Replacements in a nanobody against a Methanocella DUF4258 protein

The target is a DUF4258 domain-containing protein from Methanocella: MADFHRYPIKLSGHAAERLGERFKLYDEDEIRHYIKNAEVVDPFGKEGSIGILQCRFGDRKLRFVCKISEKVLVVITVEEY

The starting binder is a nanobody, numbered sequentially along its chain: QVQLQESGGGLVQAGGSLRLSCAASGYTGIIYTMGWYRQAPGKEREFVAAIRIVGIIKYADSVKGRFTISRDNAKNTVYLQMNSLKPEDTAVYYCAARLLDNRDVDYWGQGTQVTVSS

Here is the predicted structure of the unmutated complex.
Amino acid sequence: MADFHRYPIKLSGHAAERLGERFKLYDEDEIRHYIKNAEVVDPFGKEGSIGILQCRFGDRKLRFVCKISEKVLVVITVEEY
Amino acid sequence: QVQLQESGGGLVQAGGSLRLSCAASGYTGIIYTMGWYRQAPGKEREFVAAIRIVGIIKYADSVKGRFTISRDNAKNTVYLQMNSLKPEDTAVYYCAARLLDNRDVDYWGQGTQVTVSS
């Protein structure tokens, strides 16, 4: 099992743009806080596999599509659930 | 190129159940949507069910409450649990996929036959 809580978090340009445009969430430190405290909805497996994280943002649910690559948690995209 | 391989089809009596699987291979990116369509003889292919990578699901009205779609992202595999089968569900069932980086292109499996006898 990957211990992603210790990994640095990298936002893809697409994920960052979508967070800003759709959720008005522009502060990277605030975004990293949400991701670090998110629930695991679909666990990560091997290197490079996809995991799904979920957080609450007010009364909304956000799901982050992520992968772990070279001990970095890469946020690929975000969707409202 | 994405390759999709269906399995789990067969002959079943009305009221019975089948579980279809579809495994995707040959692609190193991310599959955004996986789903199922079906085609009965002499009819056009119709939508059955789809599931997005984040878990958002859509069903055709004709299968709601009887069919359940799920996916295992680690295996790039989608499943269709078909309960309370009717003769009208008889068709070739096709797996379909859309990639995250090109949602305008659909990839299709070769199909698996489901036959429901009364």

Nothing here is measured in a lab: every structure and every outcome is a computed prediction.

The first candidate carries Tyr32→Ile in the binder's CDR1 loop, and the modelled complex seems more tightly bound. Tyr32 rests against target Glu79 and hydrogen bonds to it, whereas isoleucine only grazes target Thr77 and Glu79. Meanwhile, binder Leu100 gains contact with target His14. Perhaps the smaller side chain lets the loops settle in a way that outweighs the lost bond. This candidate becomes the parent, the design on which further replacements are made.

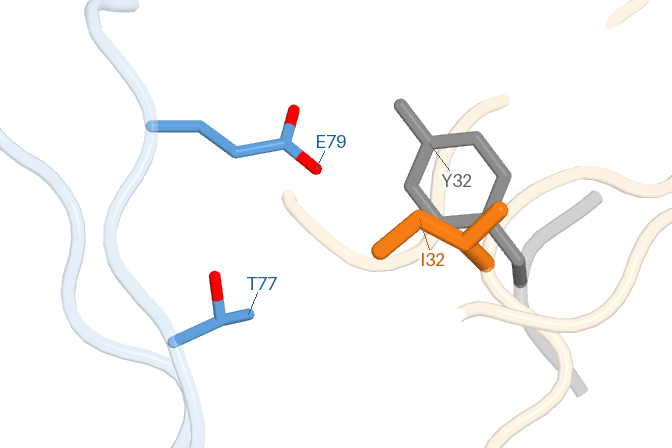
Tyr32→Ile is shown beside target Thr77 and Glu79, with the old side chain gray, the new one orange and target residues blue. These views use one predicted model apiece and draw its polar contacts as dashes; a bond that most other predictions lack is treated as absent in the text.

It would seem that Leu100→Phe, in CDR3, leaves predicted affinity much lower. Leucine lies against target His14 and Thr77, but with phenylalanine the binder cannot be placed reliably. The rigid ring may be hard to accommodate in this parent, so leucine stays.

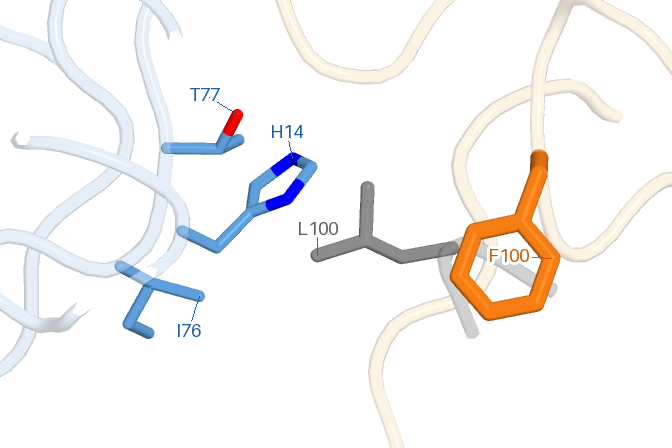
Leu100→Phe is laid onto the parent's pose beside target His14, Ile76 and Thr77.

Together, Ile32→Asn, Arg52→Ala, Ile56→Val and Leu100→Tyr are expected to leave the binder holding the target far less tightly. They span all three CDR loops, removing the charge that pairs with target Glu79 and altering side chains that meet target Tyr81, His14 and Thr77. No dependable pose emerges, and the blame cannot be divided among them. None is kept.

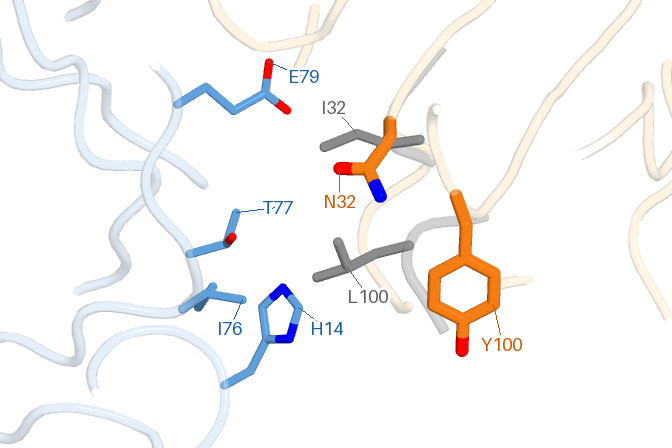
Leu100→Tyr and Ile32→Asn are laid onto the parent's pose beside target His14, Ile76, Thr77 and Glu79.

Modelling Ile53→Val, in CDR2, suggests poorer binding. Isoleucine nestles against target Ile50 and Val65, while the valine candidate has no trustworthy placement. Valine is just one carbon smaller, so this hydrophobic patch may need the full reach of isoleucine, which is retained.

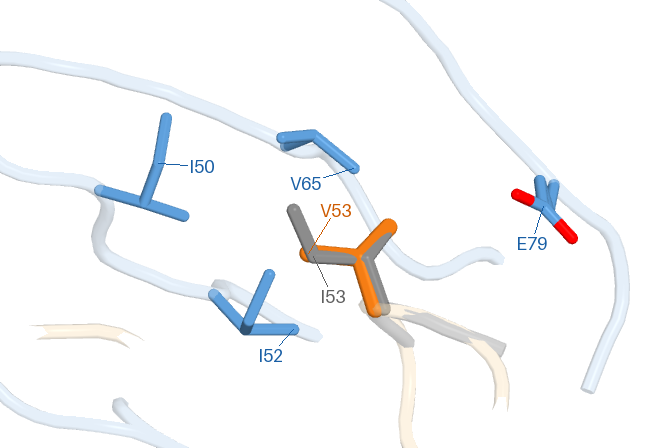
Ile53→Val is shown with target Ile50, Ile52, Val65 and Glu79.

Combining Arg52→Asn, Gly55→Leu and Ile56→Arg in CDR2 with Arg103→Glu in CDR3 makes for a much weaker predicted binder. In the parent, Arg52 forms a salt bridge with target Glu79, Gly55 and Ile56 lie by target Tyr81, and Arg103 has no lasting partner. The new pose is uncertain. Losing the bridge is a plausible cause, though not an isolated one, and the parent stands.

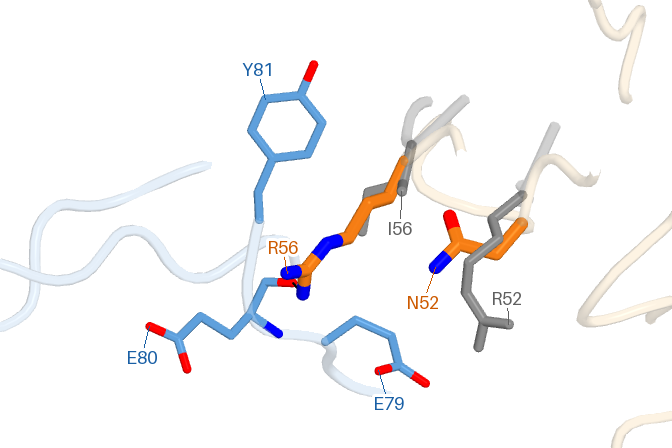
Ile56→Arg and Arg52→Asn are shown with target Glu79, Glu80 and Tyr81.

After Gly55→Tyr in CDR2, predicted affinity is improved. Glycine, having no side chain, only brushes target Tyr81. Tyrosine lies against target Val41 and Asp42 and hydrogen bonds to Asp42. A ring with a polar tip seems well suited to a strand where a hydrophobic residue adjoins an acidic one. Tyr55 joins Ile32 in the parent.

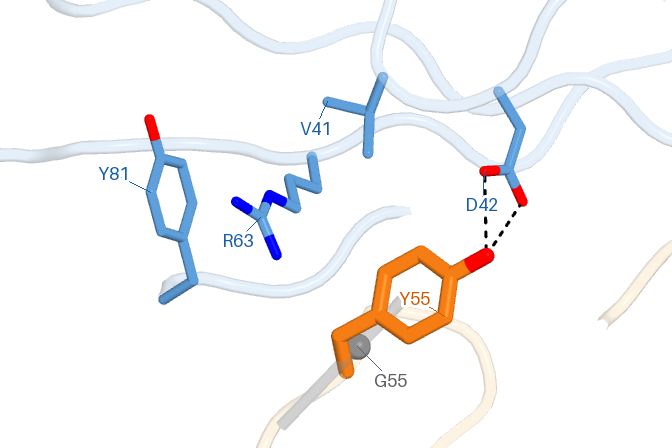
Gly55→Tyr is shown with target Val41, Asp42, Arg63 and Tyr81.

With Val54→Ile, next door in CDR2, the modelled complex seems more loosely bound. Either residue makes a backbone hydrogen bond to target Arg63 and sits against Arg63 and Glu79, so the contacts do not explain the loss. The parent keeps valine.

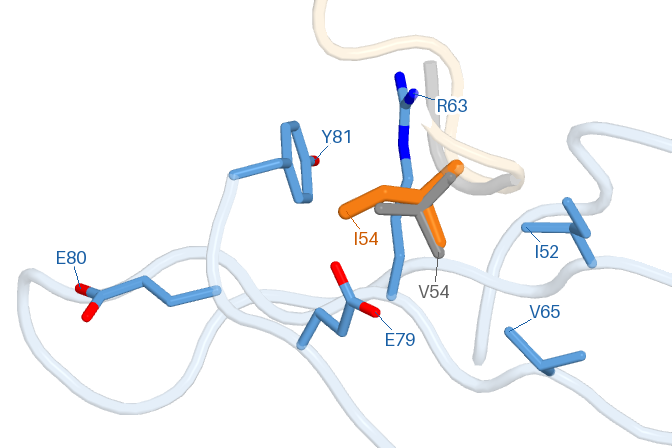
Val54→Ile is shown with target Ile52, Arg63, Val65, Glu79, Glu80 and Tyr81.

It would seem that Ile32→Tyr, Arg52→Lys, Tyr55→Gly and Arg98→Glu together leave computed affinity far lower. The restored Tyr32 meets target Thr77, Lys52 still pairs with target Glu79, and position 98 in CDR3 has no stable contact before or after. Gly55 gives up the hold on target Val41 and Asp42, while binder Asp101 gains a salt bridge to target Arg18. Undoing both earlier gains probably contributes, although the effects cannot be separated. The set is dropped.

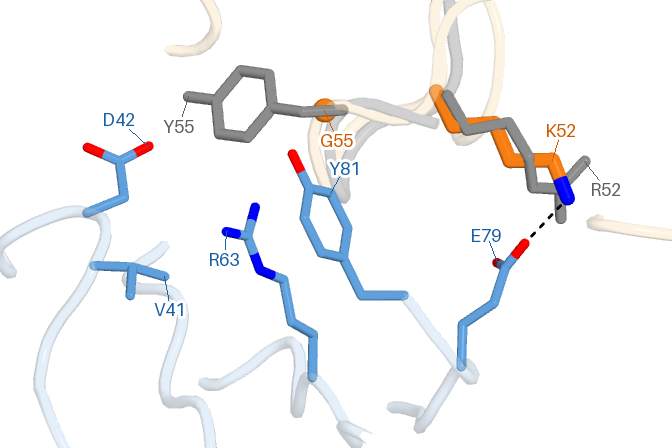
Tyr55→Gly and Arg52→Lys are shown with target Val41, Asp42, Arg63, Glu79 and Tyr81.

Tried on the parent that carries Tyr55, Leu100→Phe is predicted to leave the binder attached much less tightly. Leucine now only skims target His14, Ile76 and Thr77, yet phenylalanine again yields no reliable pose. Light contact evidently does not guarantee that a larger residue will help, and leucine remains.

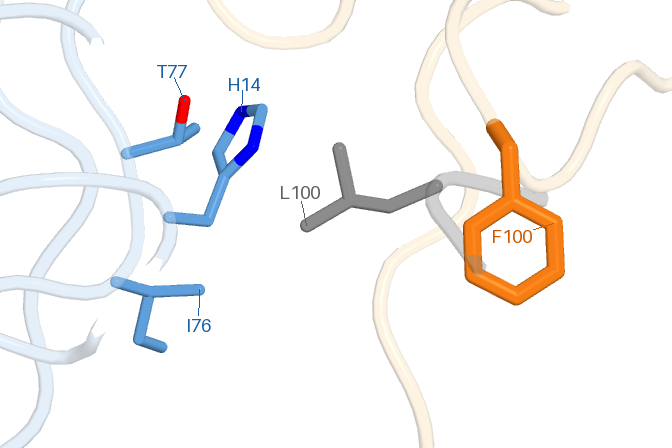
Leu100→Phe is superimposed on the parent's pose near target His14, Ile76 and Thr77.

Modelling Val54→Lys suggests far poorer binding. Valine sits against both Arg63 and Glu79 of the target, and with lysine the binder finds no convincing position. Although Glu79 might attract it, a long, positive side chain may be repelled by Arg63 and fit badly where a compact one lies. It is discarded.

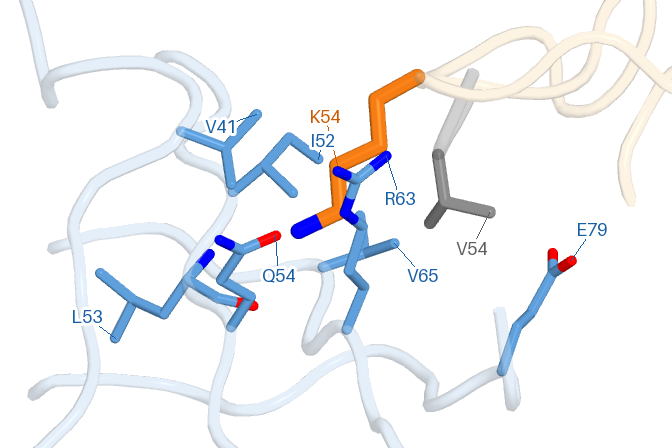
Val54→Lys is laid onto the parent's pose among target Val41, Ile52, Leu53, Gln54, Arg63, Val65 and Glu79.

Ile56→Arg, now on its own, makes the nanobody a stronger predicted binder. Isoleucine rests on target Tyr81, whereas arginine only brushes target Glu80 and Tyr81, so packing does not account for the gain. A positive charge near the target's acidic end may help. Arg56 is carried forward, a reminder that a losing group of replacements can contain a useful one.

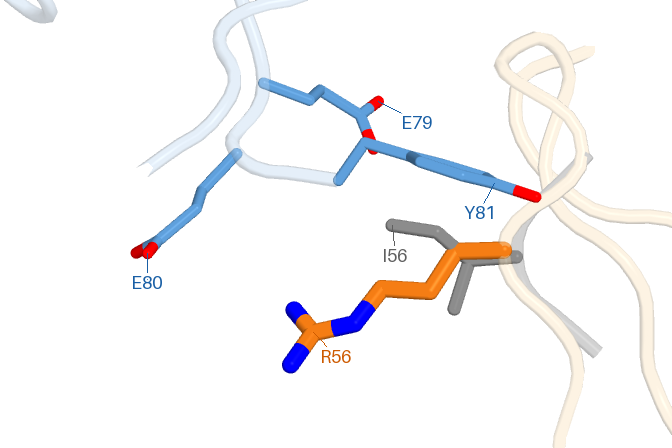
Ile56→Arg is shown with target Glu79, Glu80 and Tyr81.

After Val54→Ile on this new parent, predicted affinity is essentially unchanged. Isoleucine preserves the backbone hydrogen bond to target Arg63 and the contact with Arg63 and Glu79, and now also reaches target Tyr81. That extra contact may offset whatever it cost earlier, but the replacement is not adopted.

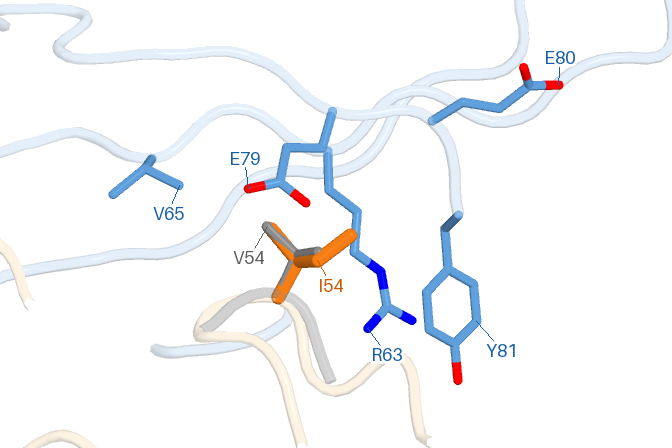
Val54→Ile is shown with target Arg63, Val65, Glu79, Glu80 and Tyr81.

With Ile53→Ala, the modelled complex seems far more loosely bound. Isoleucine covers target Val65, and the alanine candidate cannot be positioned with confidence. Valine hurts here and alanine hurts more, a trend consistent with a need for hydrophobic bulk. Ile53 stays.

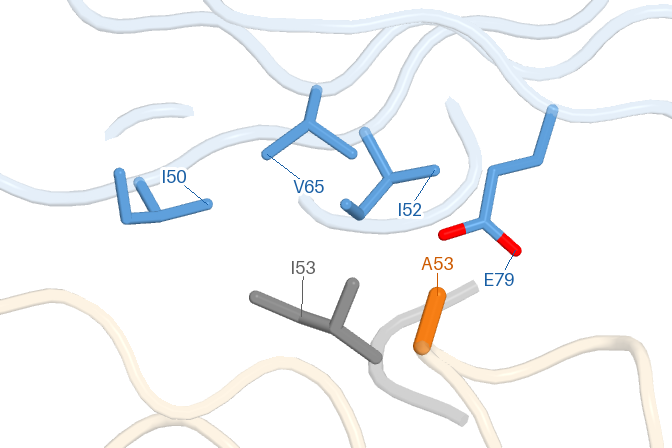
Ile53→Ala is laid onto the parent's pose beside target Ile50, Ile52, Val65 and Glu79.

It would seem that Asp106→Lys, in CDR3, leaves predicted affinity about where it was. Neither side chain keeps in contact with the target, which probably explains why even a charge reversal matters so little. The parent is unchanged.

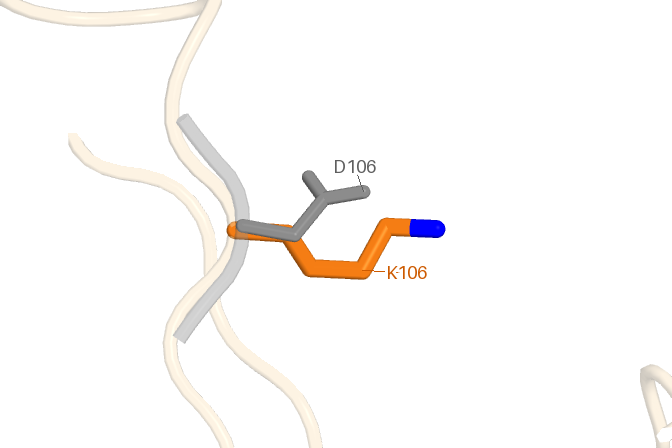
Asp106→Lys is shown with no target residue close enough to draw.

Made together, Val54→Ile, Leu100→Phe, Arg103→Ser and Asp106→Lys are expected to leave the binder holding the target more tightly. Ile54 keeps valine's contacts and adds target Tyr81. Where Leu100 meets only target Thr77, Phe100 spreads across His14, Ile76 and Thr77. Ser103 has no regular partner but removes a positive charge close to target Arg18, and Lys106 still makes no lasting contact.

All four pass into the parent, although phenylalanine alone fares very badly on earlier parents, and Ile54 and Lys106 are each neutral on this one. Relief of repulsion at position 103 might let CDR3 seat the ring, but Arg103→Ser is not tested alone, so the credit belongs to the combination.

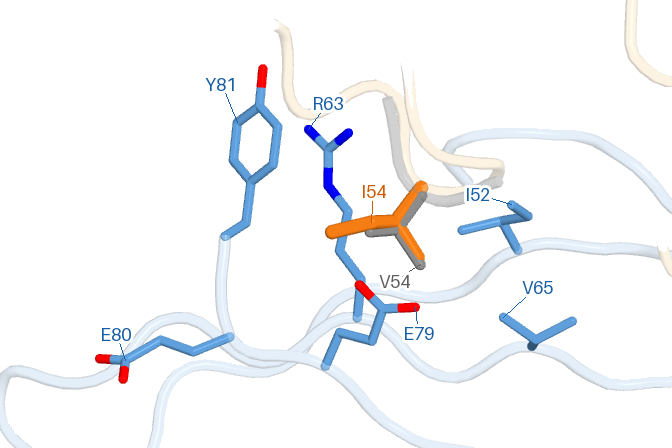
Val54→Ile is shown among target Ile52, Arg63, Val65, Glu79, Glu80 and Tyr81.

Modelling Phe100→Thr suggests poorer binding. The small, polar threonine loses the ring's contact with target His14, Ile76 and Thr77. Binder Asp101 gains a salt bridge to target Arg18 but also approaches the like-charged target Glu79. That exchange apparently fails to repay the lost packing, and Phe100 is kept.

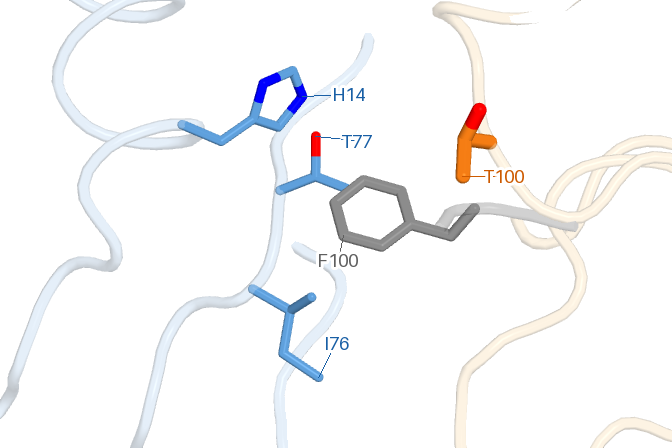
Phe100→Thr is shown with target His14, Ile76 and Thr77.

Arg52→Met leaves the nanobody a much weaker predicted binder. Methionine lies against target Glu79 as arginine does, but cannot form the salt bridge. Because the packing survives, the loss points to the charge pair as the important part. Arginine stays.

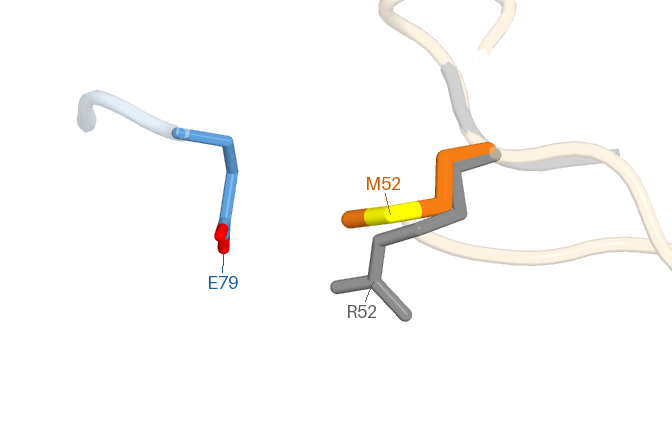
Arg52→Met is shown with target Glu79.

After Arg52→Lys, predicted affinity is reduced. Lysine keeps the salt bridge to target Glu79 but loses the packing against it, and costs less than methionine does. Charge therefore seems to matter most, with arginine's broad, flat end supplying additional contact. The parent keeps Arg52.

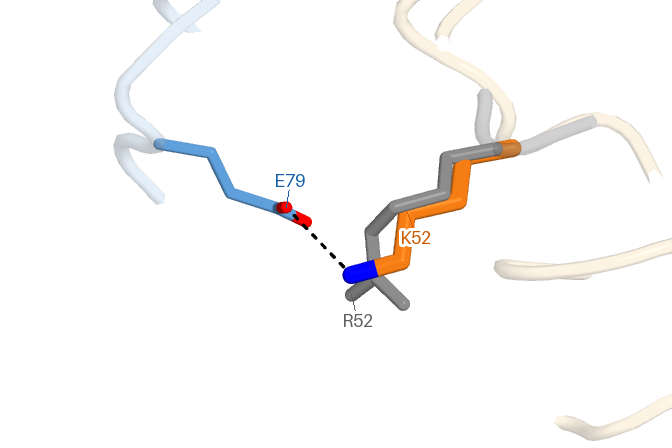
Arg52→Lys is shown with target Glu79.

The best design overall is this parent, which carries Tyr32→Ile, Val54→Ile, Gly55→Tyr, Ile56→Arg, Leu100→Phe, Arg103→Ser and Asp106→Lys. It is predicted to bind far better than the starting nanobody, and its interface is modelled with confidence.

Its sequence is: QVQLQESGGGLVQAGGSLRLSCAASGYTGIIITMGWYRQAPGKEREFVAAIRIIYRIKYADSVKGRFTISRDNAKNTVYLQMNSLKPEDTAVYYCAARLFDNSDVKYWGQGTQVTVSS

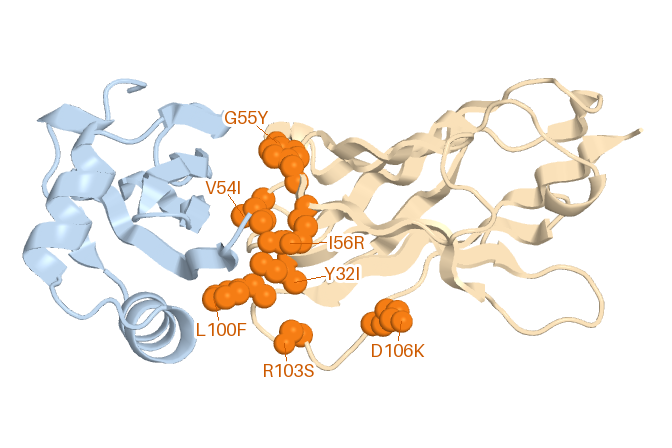
The whole final complex is shown with the target pale blue, the binder pale orange and the side chains that differ from the start as orange spheres.

Against this target, the predictions favor an interface centered on the binder's CDR2. They favor arginine at 52 to pair with target Glu79, isoleucine at 53 to cover target Val65, and a branched hydrophobic residue at 54, with its backbone hydrogen bond to target Arg63. Tyrosine at 55 suits target Val41 and Asp42. Arginine is preferred at 56, where in the final model it hydrogen bonds to the backbone of target Glu80 and rests on Tyr81.

Around that core, isoleucine does better than tyrosine at binder position 32. Phenylalanine at 100 covers target His14, Ile76 and Thr77, but is favored only alongside its accompanying replacements. Binder Ile30 lies against target Ile50 and Ile76, and binder framework residue Asn73 hydrogen bonds to target Asp42, though neither position is varied. The predictions argue against removing the charge at binder position 52, shrinking 53, placing lysine at 54, or introducing the ring at 100 on its own.